Mutating a minibinder against an HTH arsR-type domain-containing protein

The target is an HTH arsR-type domain-containing protein, with this sequence: MVVDQLRETELDRLFQALADSTRRDIVRRVTVSGYSVSGLADLYAMSFAAVQKHVAVLERATLVSKEKRGREQIVRGNHEGLEKARRLLDEYEAIWQERVGRIADILAEG

The starting binder, our first template, has this sequence: SEEILRLHARATELLEEYREAASLFGLWFDGFSAGRDDVDLEKVEKAFKRTFSEGGETLKKVIKAIEREYS

The two are predicted to dock like this:
Amino acid sequence: MVVDQLRETELDRLFQALADSTRRDIVRRVTVSGYSVSGLADLYAMSFAAVQKHVAVLERATLVSKEKRGREQIVRGNHEGLEKARRLLDEYEAIWQERVGRIADILAEG
Amino acid sequence: SEEILRLHARATELLEEYREAASLFGLWFDGFSAGRDDVDLEKVEKAFKRTFSEGGETLKKVIKAIEREYS
């Protein structure tokens, strides 16, 4: 079903974004307070480019947002995006539970 | 059929694993807003990866097997 595939794509993006332990730690930190990309690079002893790649993945999954402050970009947690992620997990469960339940009904009728 | 019964049982197991992972994610999210992280994120990550790599494929196989037998 097209709707099911759209939800799977969104969930895939979410899980891919959260599969990396560094990205999970980034989300936790930037939700407490904003960090510049250079600040994150120093914190994790990573190149600026490596942090940018992590942040881009998180931003694509709507888990963080960037805000320009002068020459720097400040990364902040996206509370609405995190709540949407929670709702997507609930919706996925409901869809799969319905499908599994329909299979059980078919098997019981045979 | 025996195949459909086995696939359904596997899909049910994967759904239960998903529910556990979703519960752990909720705990991670809640501890998150408190500024602490006492949740085992490795366990959460492993469960989610298994659910979305295997669960989706297993359920698709079950649905297709049913469609072949009842079409």
């Amino acid at each position: 079903m097209v709707v099911d595939q759209l939800r799977e794509t969104e969930l895939d993006r979410l899980f891919q974004a959260l599969a990396d332990s560094t990205r999970r730690d980034i989300v936790r930190r930037v939700t407490v307070s904003g960090y510049s990309v250079s600040g994150l690079a120093d914190l994790y002893a990573m190149s600026f480019a490596a942090v940018q790649k992590h942040v881009a993945v998180l931003e694509r999954a709507t888990l963080v947002s960037k805000e320009k402050r002068g020459r720097e970009q400040i990364v902040r947690g996206n509370h609405e995006g995190l709540e949407k992620a929670r709702r997507l997990l609930d919706e996925y469960e409901a869809i799969w539970q319905e499908r599994v339940g329909r299979i059980a009904d078919i098997l019981a009728e045979g | 059929s025996e195949e459909i019964l086995r696939l359904h049982a596997r899909a049910t197991e994967l759904l239960e694993e998903y529910r556990e992972a979703a519960s752990l994610f909720g705990l991670w999210f809640d501890g998150f807003s408190a500024g602490r992280d006492d949740v085992d994120l490795e366990k959460v990550e492993k469960a989610f990866k298994r659910t979305f790599s295997e669960g989706g494929e297993t359920l698709k196989k079950v649905i297709k097997a049913i469609e072949r037998e009842y079409s």

Every structure and outcome here reflects a prediction model's view of the interface, not a laboratory measurement.

1. Binder residues A11 and T12, in the first helix, only graze target V100. Does A11K/T12S leave predicted binding better or worse than the template's? Far worse. The model cannot place this binder reliably, so no contacts explain the result. A long, charged lysine may fit poorly beside nonpolar V100, but its effect cannot be separated from the serine's.

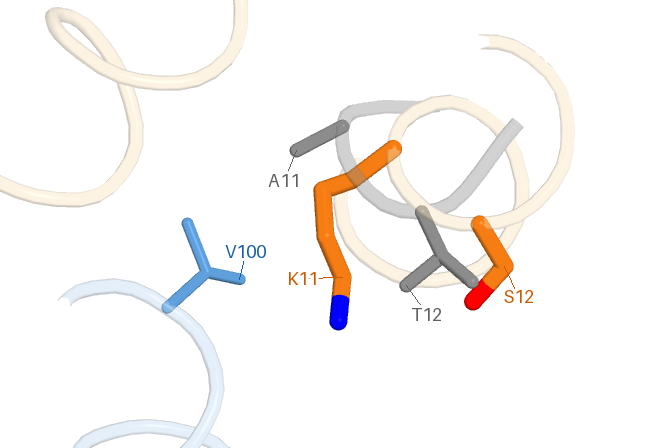
A11K/T12S beside target V100, with old side chains in gray, new ones in orange and target residues in blue. Dashes in these pictures mark polar contacts in a single prediction; the text counts only contacts that most of the models share.

2. Binder L5, in the first helix, rests against target L107, and binder V62, in the second, against target I103. What is the predicted consequence of L5R/V62A? Enhanced binding, and this design becomes the template. R5 still meets L107, while A62 only brushes I103. Arginine's hydrocarbon stem may stand in for leucine while its charge faces water, though the contacts do not explain the gain.

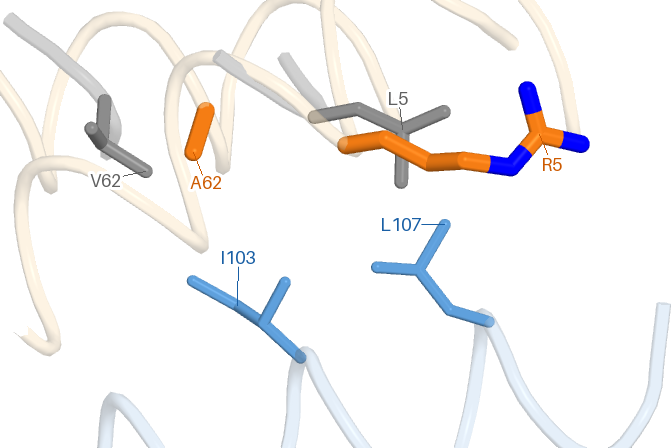
L5R/V62A with target I103 and L107.

3. Near the binder's C-terminus, Y70 lightly touches target I106 and G110. Does Y70H give better predicted affinity than the template has? No, about equal affinity, so the template stays. Histidine keeps a faint contact with I106, and probably neither ring contributes much.

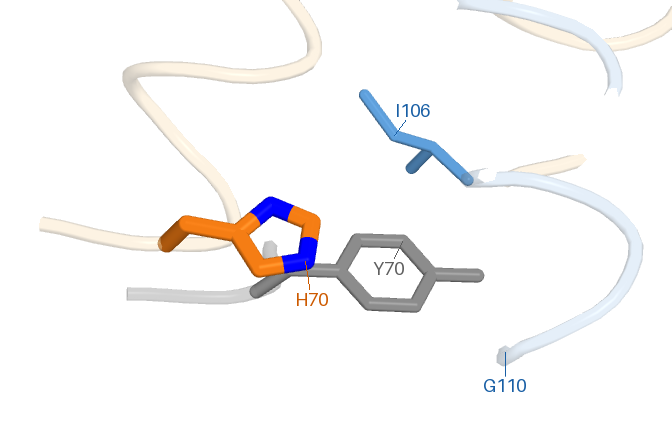
Y70H with target I106 and G110.

4. In the binder's first helix, F25 lies against target L18 and L89, and D30 forms a salt bridge with target R86. Would F25R/D30E make modelled binding worse or better? Far worse. No dependable bound arrangement emerges. Glutamate preserves the negative charge, whereas arginine brings a charge to a site between leucines, so F25R is the likelier cause, although it is not tested alone.

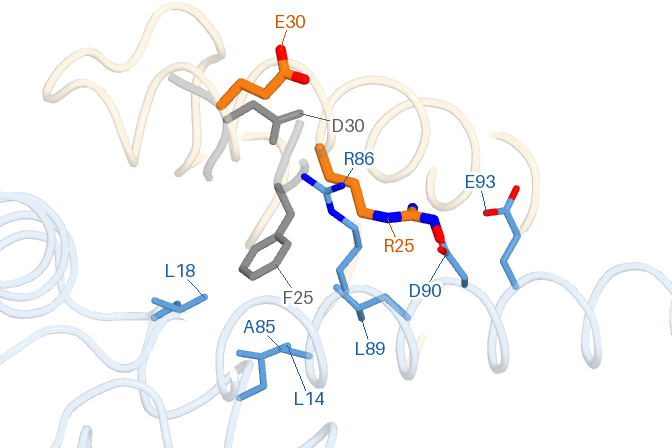
F25R/D30E with target residues including L18, R86 and L89.

5. Binder I4, in the first helix, contacts target L107, and binder L41, in the second, leans on target R24. Is I4K/L41I expected to bind better or worse than the template? Worse. K4 still reaches L107, but I41 only skims target R28, and the binder shifts. New contacts include a salt bridge from binder K60 to target D12, while binder H8, E45 and F48 lose their packing against target V100, A19 and L89, respectively. Either mutation could drive this apparently costly rearrangement.

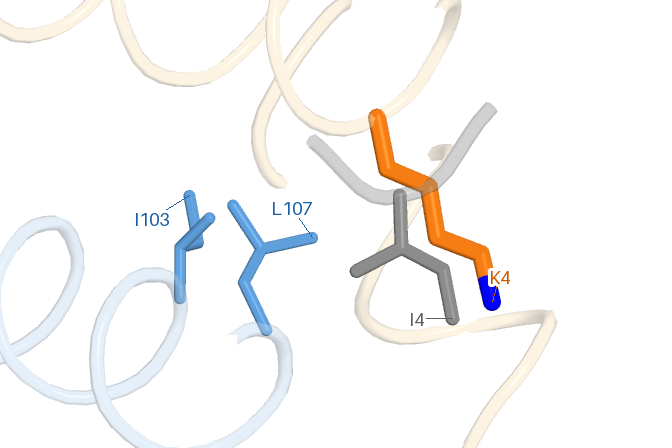
I4K with target I103 and L107.

6. Binder E45, in the second helix, sits against target A19. How does E45V affect predicted binding? It enhances it, and this design becomes the template. V45 contacts target F15 and L18; elsewhere, binder Y18 gains target W96 and binder F52 gains target E8. This nonpolar patch probably suits valine better than a carboxylate, which is costly to pull out of water.

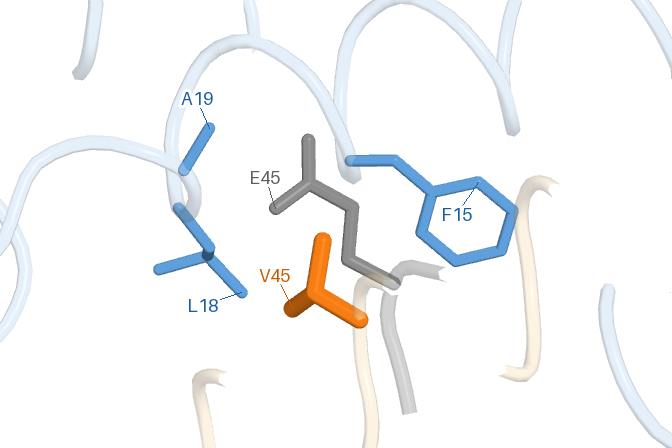
E45V with target F15, L18 and A19.

7. Binder L15, in the first helix, meets target W96 and Q97, while binder F52, in the second, touches target E8, L11 and Y92. Does L15W/F52V improve computed affinity? No, it is poorer. W15 keeps the same partners, but V52 retains only Y92, and the hydrogen bond from binder R19 to target Q97 disappears. Tryptophan may crowd R19, valine may leave a gap, or both.

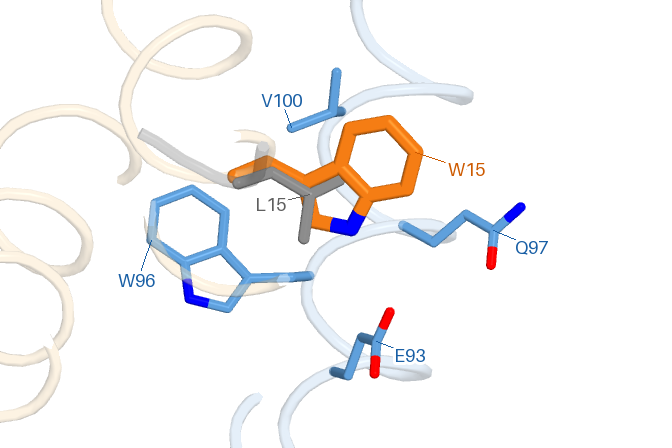
L15W with target E93, W96, Q97 and V100.

8. Along the binder's second helix, F52 touches target E8, L11 and Y92, and L59 touches target W96 and R99. Would F52L/L59I make predicted binding worse or better? Neither, and the template stays. L52 meets target F15 and Y92, and I59 keeps the old partners. Leucine seems large enough to substitute for the ring at position 52.

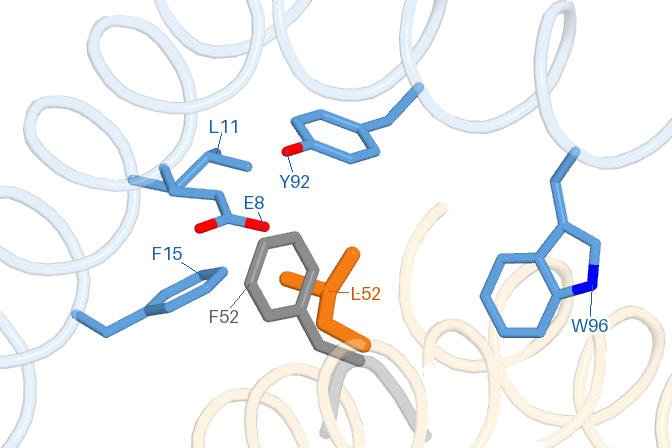
F52L with target E8, L11, F15, Y92 and W96.

9. Binder F32, late in the first helix, contacts target V27, R28, T31 and L82; binder F48, in the second, contacts target F15 and L89. Does F32L/F48L leave modelled binding better or worse? Better, and both mutations join the template. The leucines keep all those partners except V27. The backbone of binder A11 gains a hydrogen bond to target W96, and binder F25 and W28 pick up target L18 and L82, respectively. Smaller side chains may let the helices settle more snugly, though neither mutation can be credited alone.

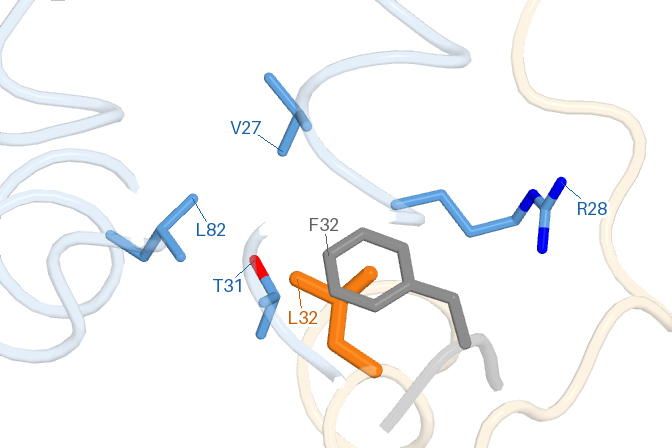
F32L with target V27, R28, T31 and L82.

10. In the binder's second helix, K49 lies against target F15, and I66 against target I103 and I106. What does K49W/I66F do to predicted binding? It leaves it about the same, so neither mutation is kept. W49 spreads across target F15, Q16 and A19, but F66 holds only I106, which binder Y70 releases. Gains and losses may cancel.

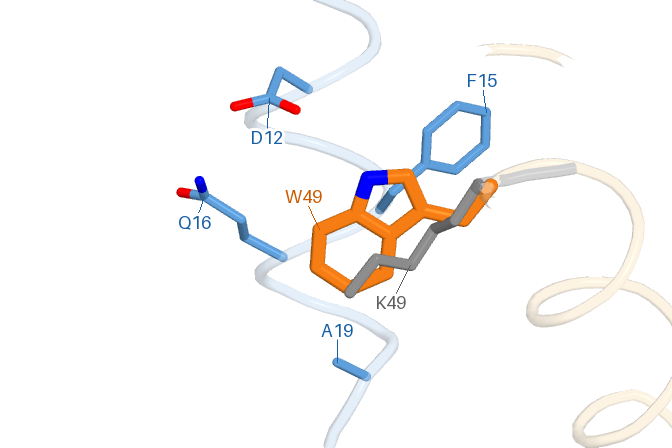
K49W with target D12, F15, Q16 and A19.

11. Binder F29, in the first helix, touches target H79, L82, E83 and R86. Does F29V give better predicted affinity than the template has? Yes, and this design becomes the template. V29 keeps L82 and R86, binder F25 gains target A85, and the backbone of binder G26 hydrogen-bonds to R86. Removing the ring plausibly allows a closer fit, even though binder D30 now approaches the like-charged target E83.

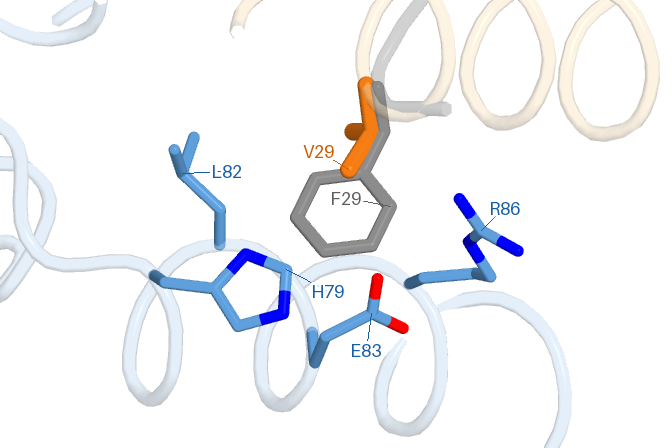
F29V with target H79, L82, E83 and R86.

12. Binder D30 sits near target E83 and forms a salt bridge with target R86. Would D30Y make computed binding worse or better? Neither, so D30 stays. Tyrosine finds no lasting target contact. Binder G26 and V29 lose their contacts with R86, while binder F25 gains it and binder A22 meets target L89. Relief of charge repulsion may offset the lost salt bridge.

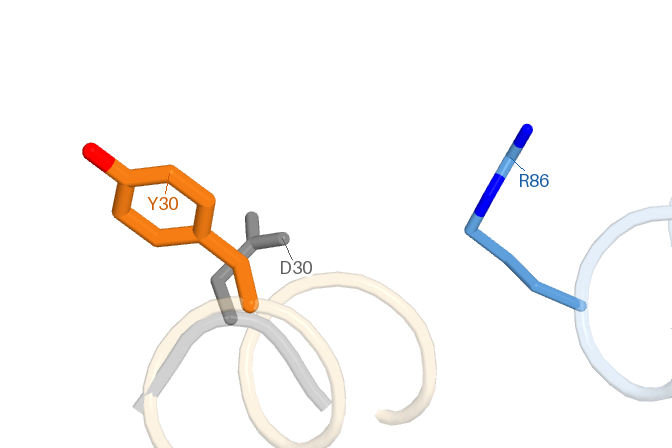
D30Y with target R86.

13. Binder Y70 now rests on target I106. Is Y70L predicted to bind better or worse than the template? About equally, and the template is unchanged. Leucine makes no consistent contact with the target, again suggesting that this end position adds little.

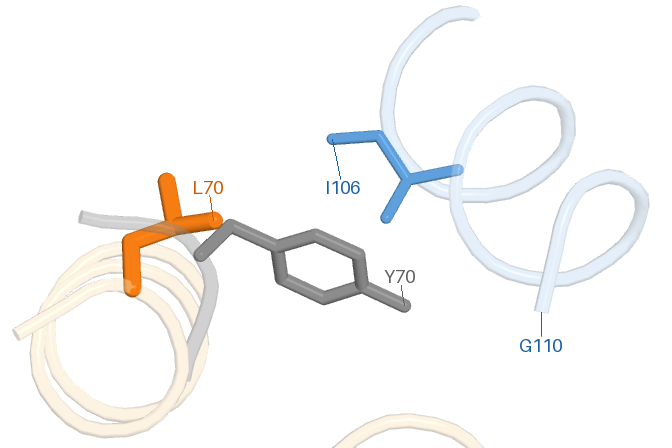
Y70L with target I106 and G110.

14. Binder L15 contacts target W96 and Q97, while R36, in the binder's loop, has no regular target partner. What follows from L15F/R36F? Reduced predicted binding. The new ring at position 15 adds target E93, F36 remains unengaged, and binder R19 loses its hydrogen bond to Q97. The design containing L15W loses the same bond, which hints that bulk here disturbs R19, although neither design isolates position 15.

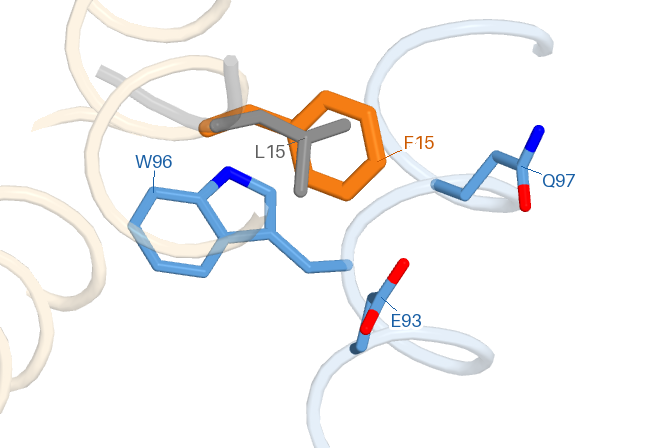
L15F with target E93, W96 and Q97.

15. Binder A22, in the first helix, just reaches target L89. Does A22I raise predicted affinity? No, it is about equal, so alanine stays. Isoleucine makes fuller contact with target L89 and E93. There appears to be room for it, but covering part of a charged glutamate may offset the added packing.

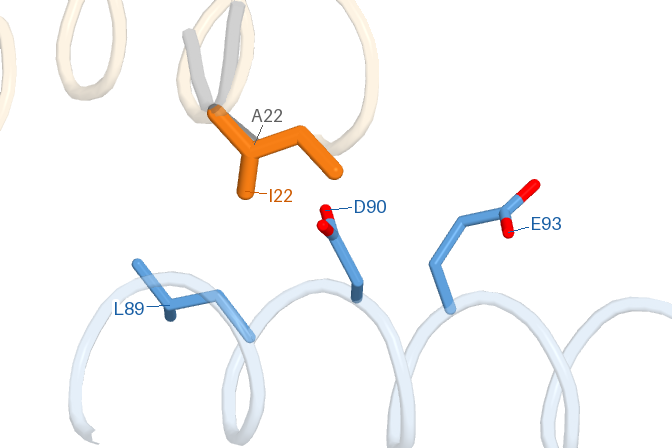
A22I with target L89, D90 and E93.

16. Binder R5 lies along target L107. Would R5K make modelled binding worse or better? Neither, and arginine stays. Lysine keeps that contact, probably because it too offers a hydrocarbon stem with a positive tip.

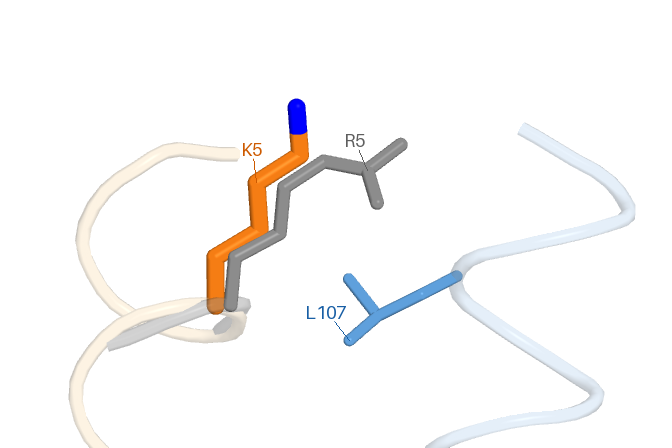
R5K with target L107.

The best design overall is that of step 11, carrying L5R/F29V/F32L/E45V/F48L/V62A, and it is predicted to bind far better than the start. Its sequence is: SEEIRRLHARATELLEEYREAASLFGLWVDGLSAGRDDVDLEKVVKALKRTFSEGGETLKKAIKAIEREYS

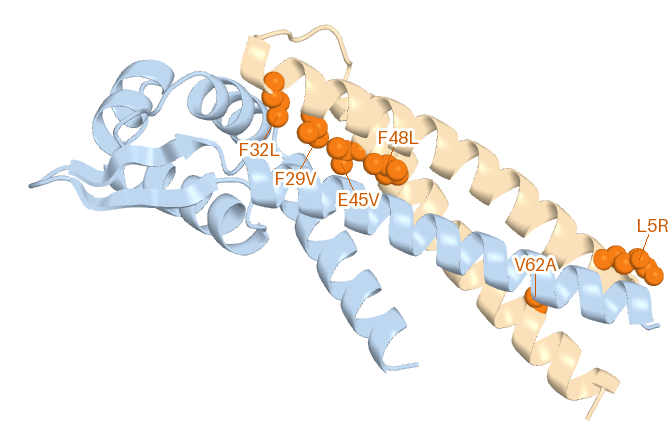
The whole final complex, with the target in pale blue, the binder in pale orange and side chains that differ from the start as orange spheres.

For this target, the predictions favor a largely nonpolar face spread over two helices. Binder I4, H8 and I66 cover the target's stretch from V100 to L107, and binder L15, Y18 and L59 surround target W96. Binder F25, V45, L48 and F52 fill the surface formed by target F15, L18, L89 and Y92. Polar links complete the fit: binder H8 and Y18 hydrogen-bond to the target's backbone, and binder R19 engages target E93 and Q97.

On the binder, moderate size tends to be favored: valine at 29 and 45, each supported by a single mutation, and leucine at 32 and 48, supported as a pair. Arginine at 5 and alanine at 62 also help as a pair, with lysine serving equally at 5. Positions 22, 30 and 70 tolerate the replacements tried. The warnings are less certain because they all come from paired mutations, but the predictions argue against positive charge at binder positions 11 and 25, an aromatic ring at 15, shrinking 52 as far as valine, and combining I4K with L41I.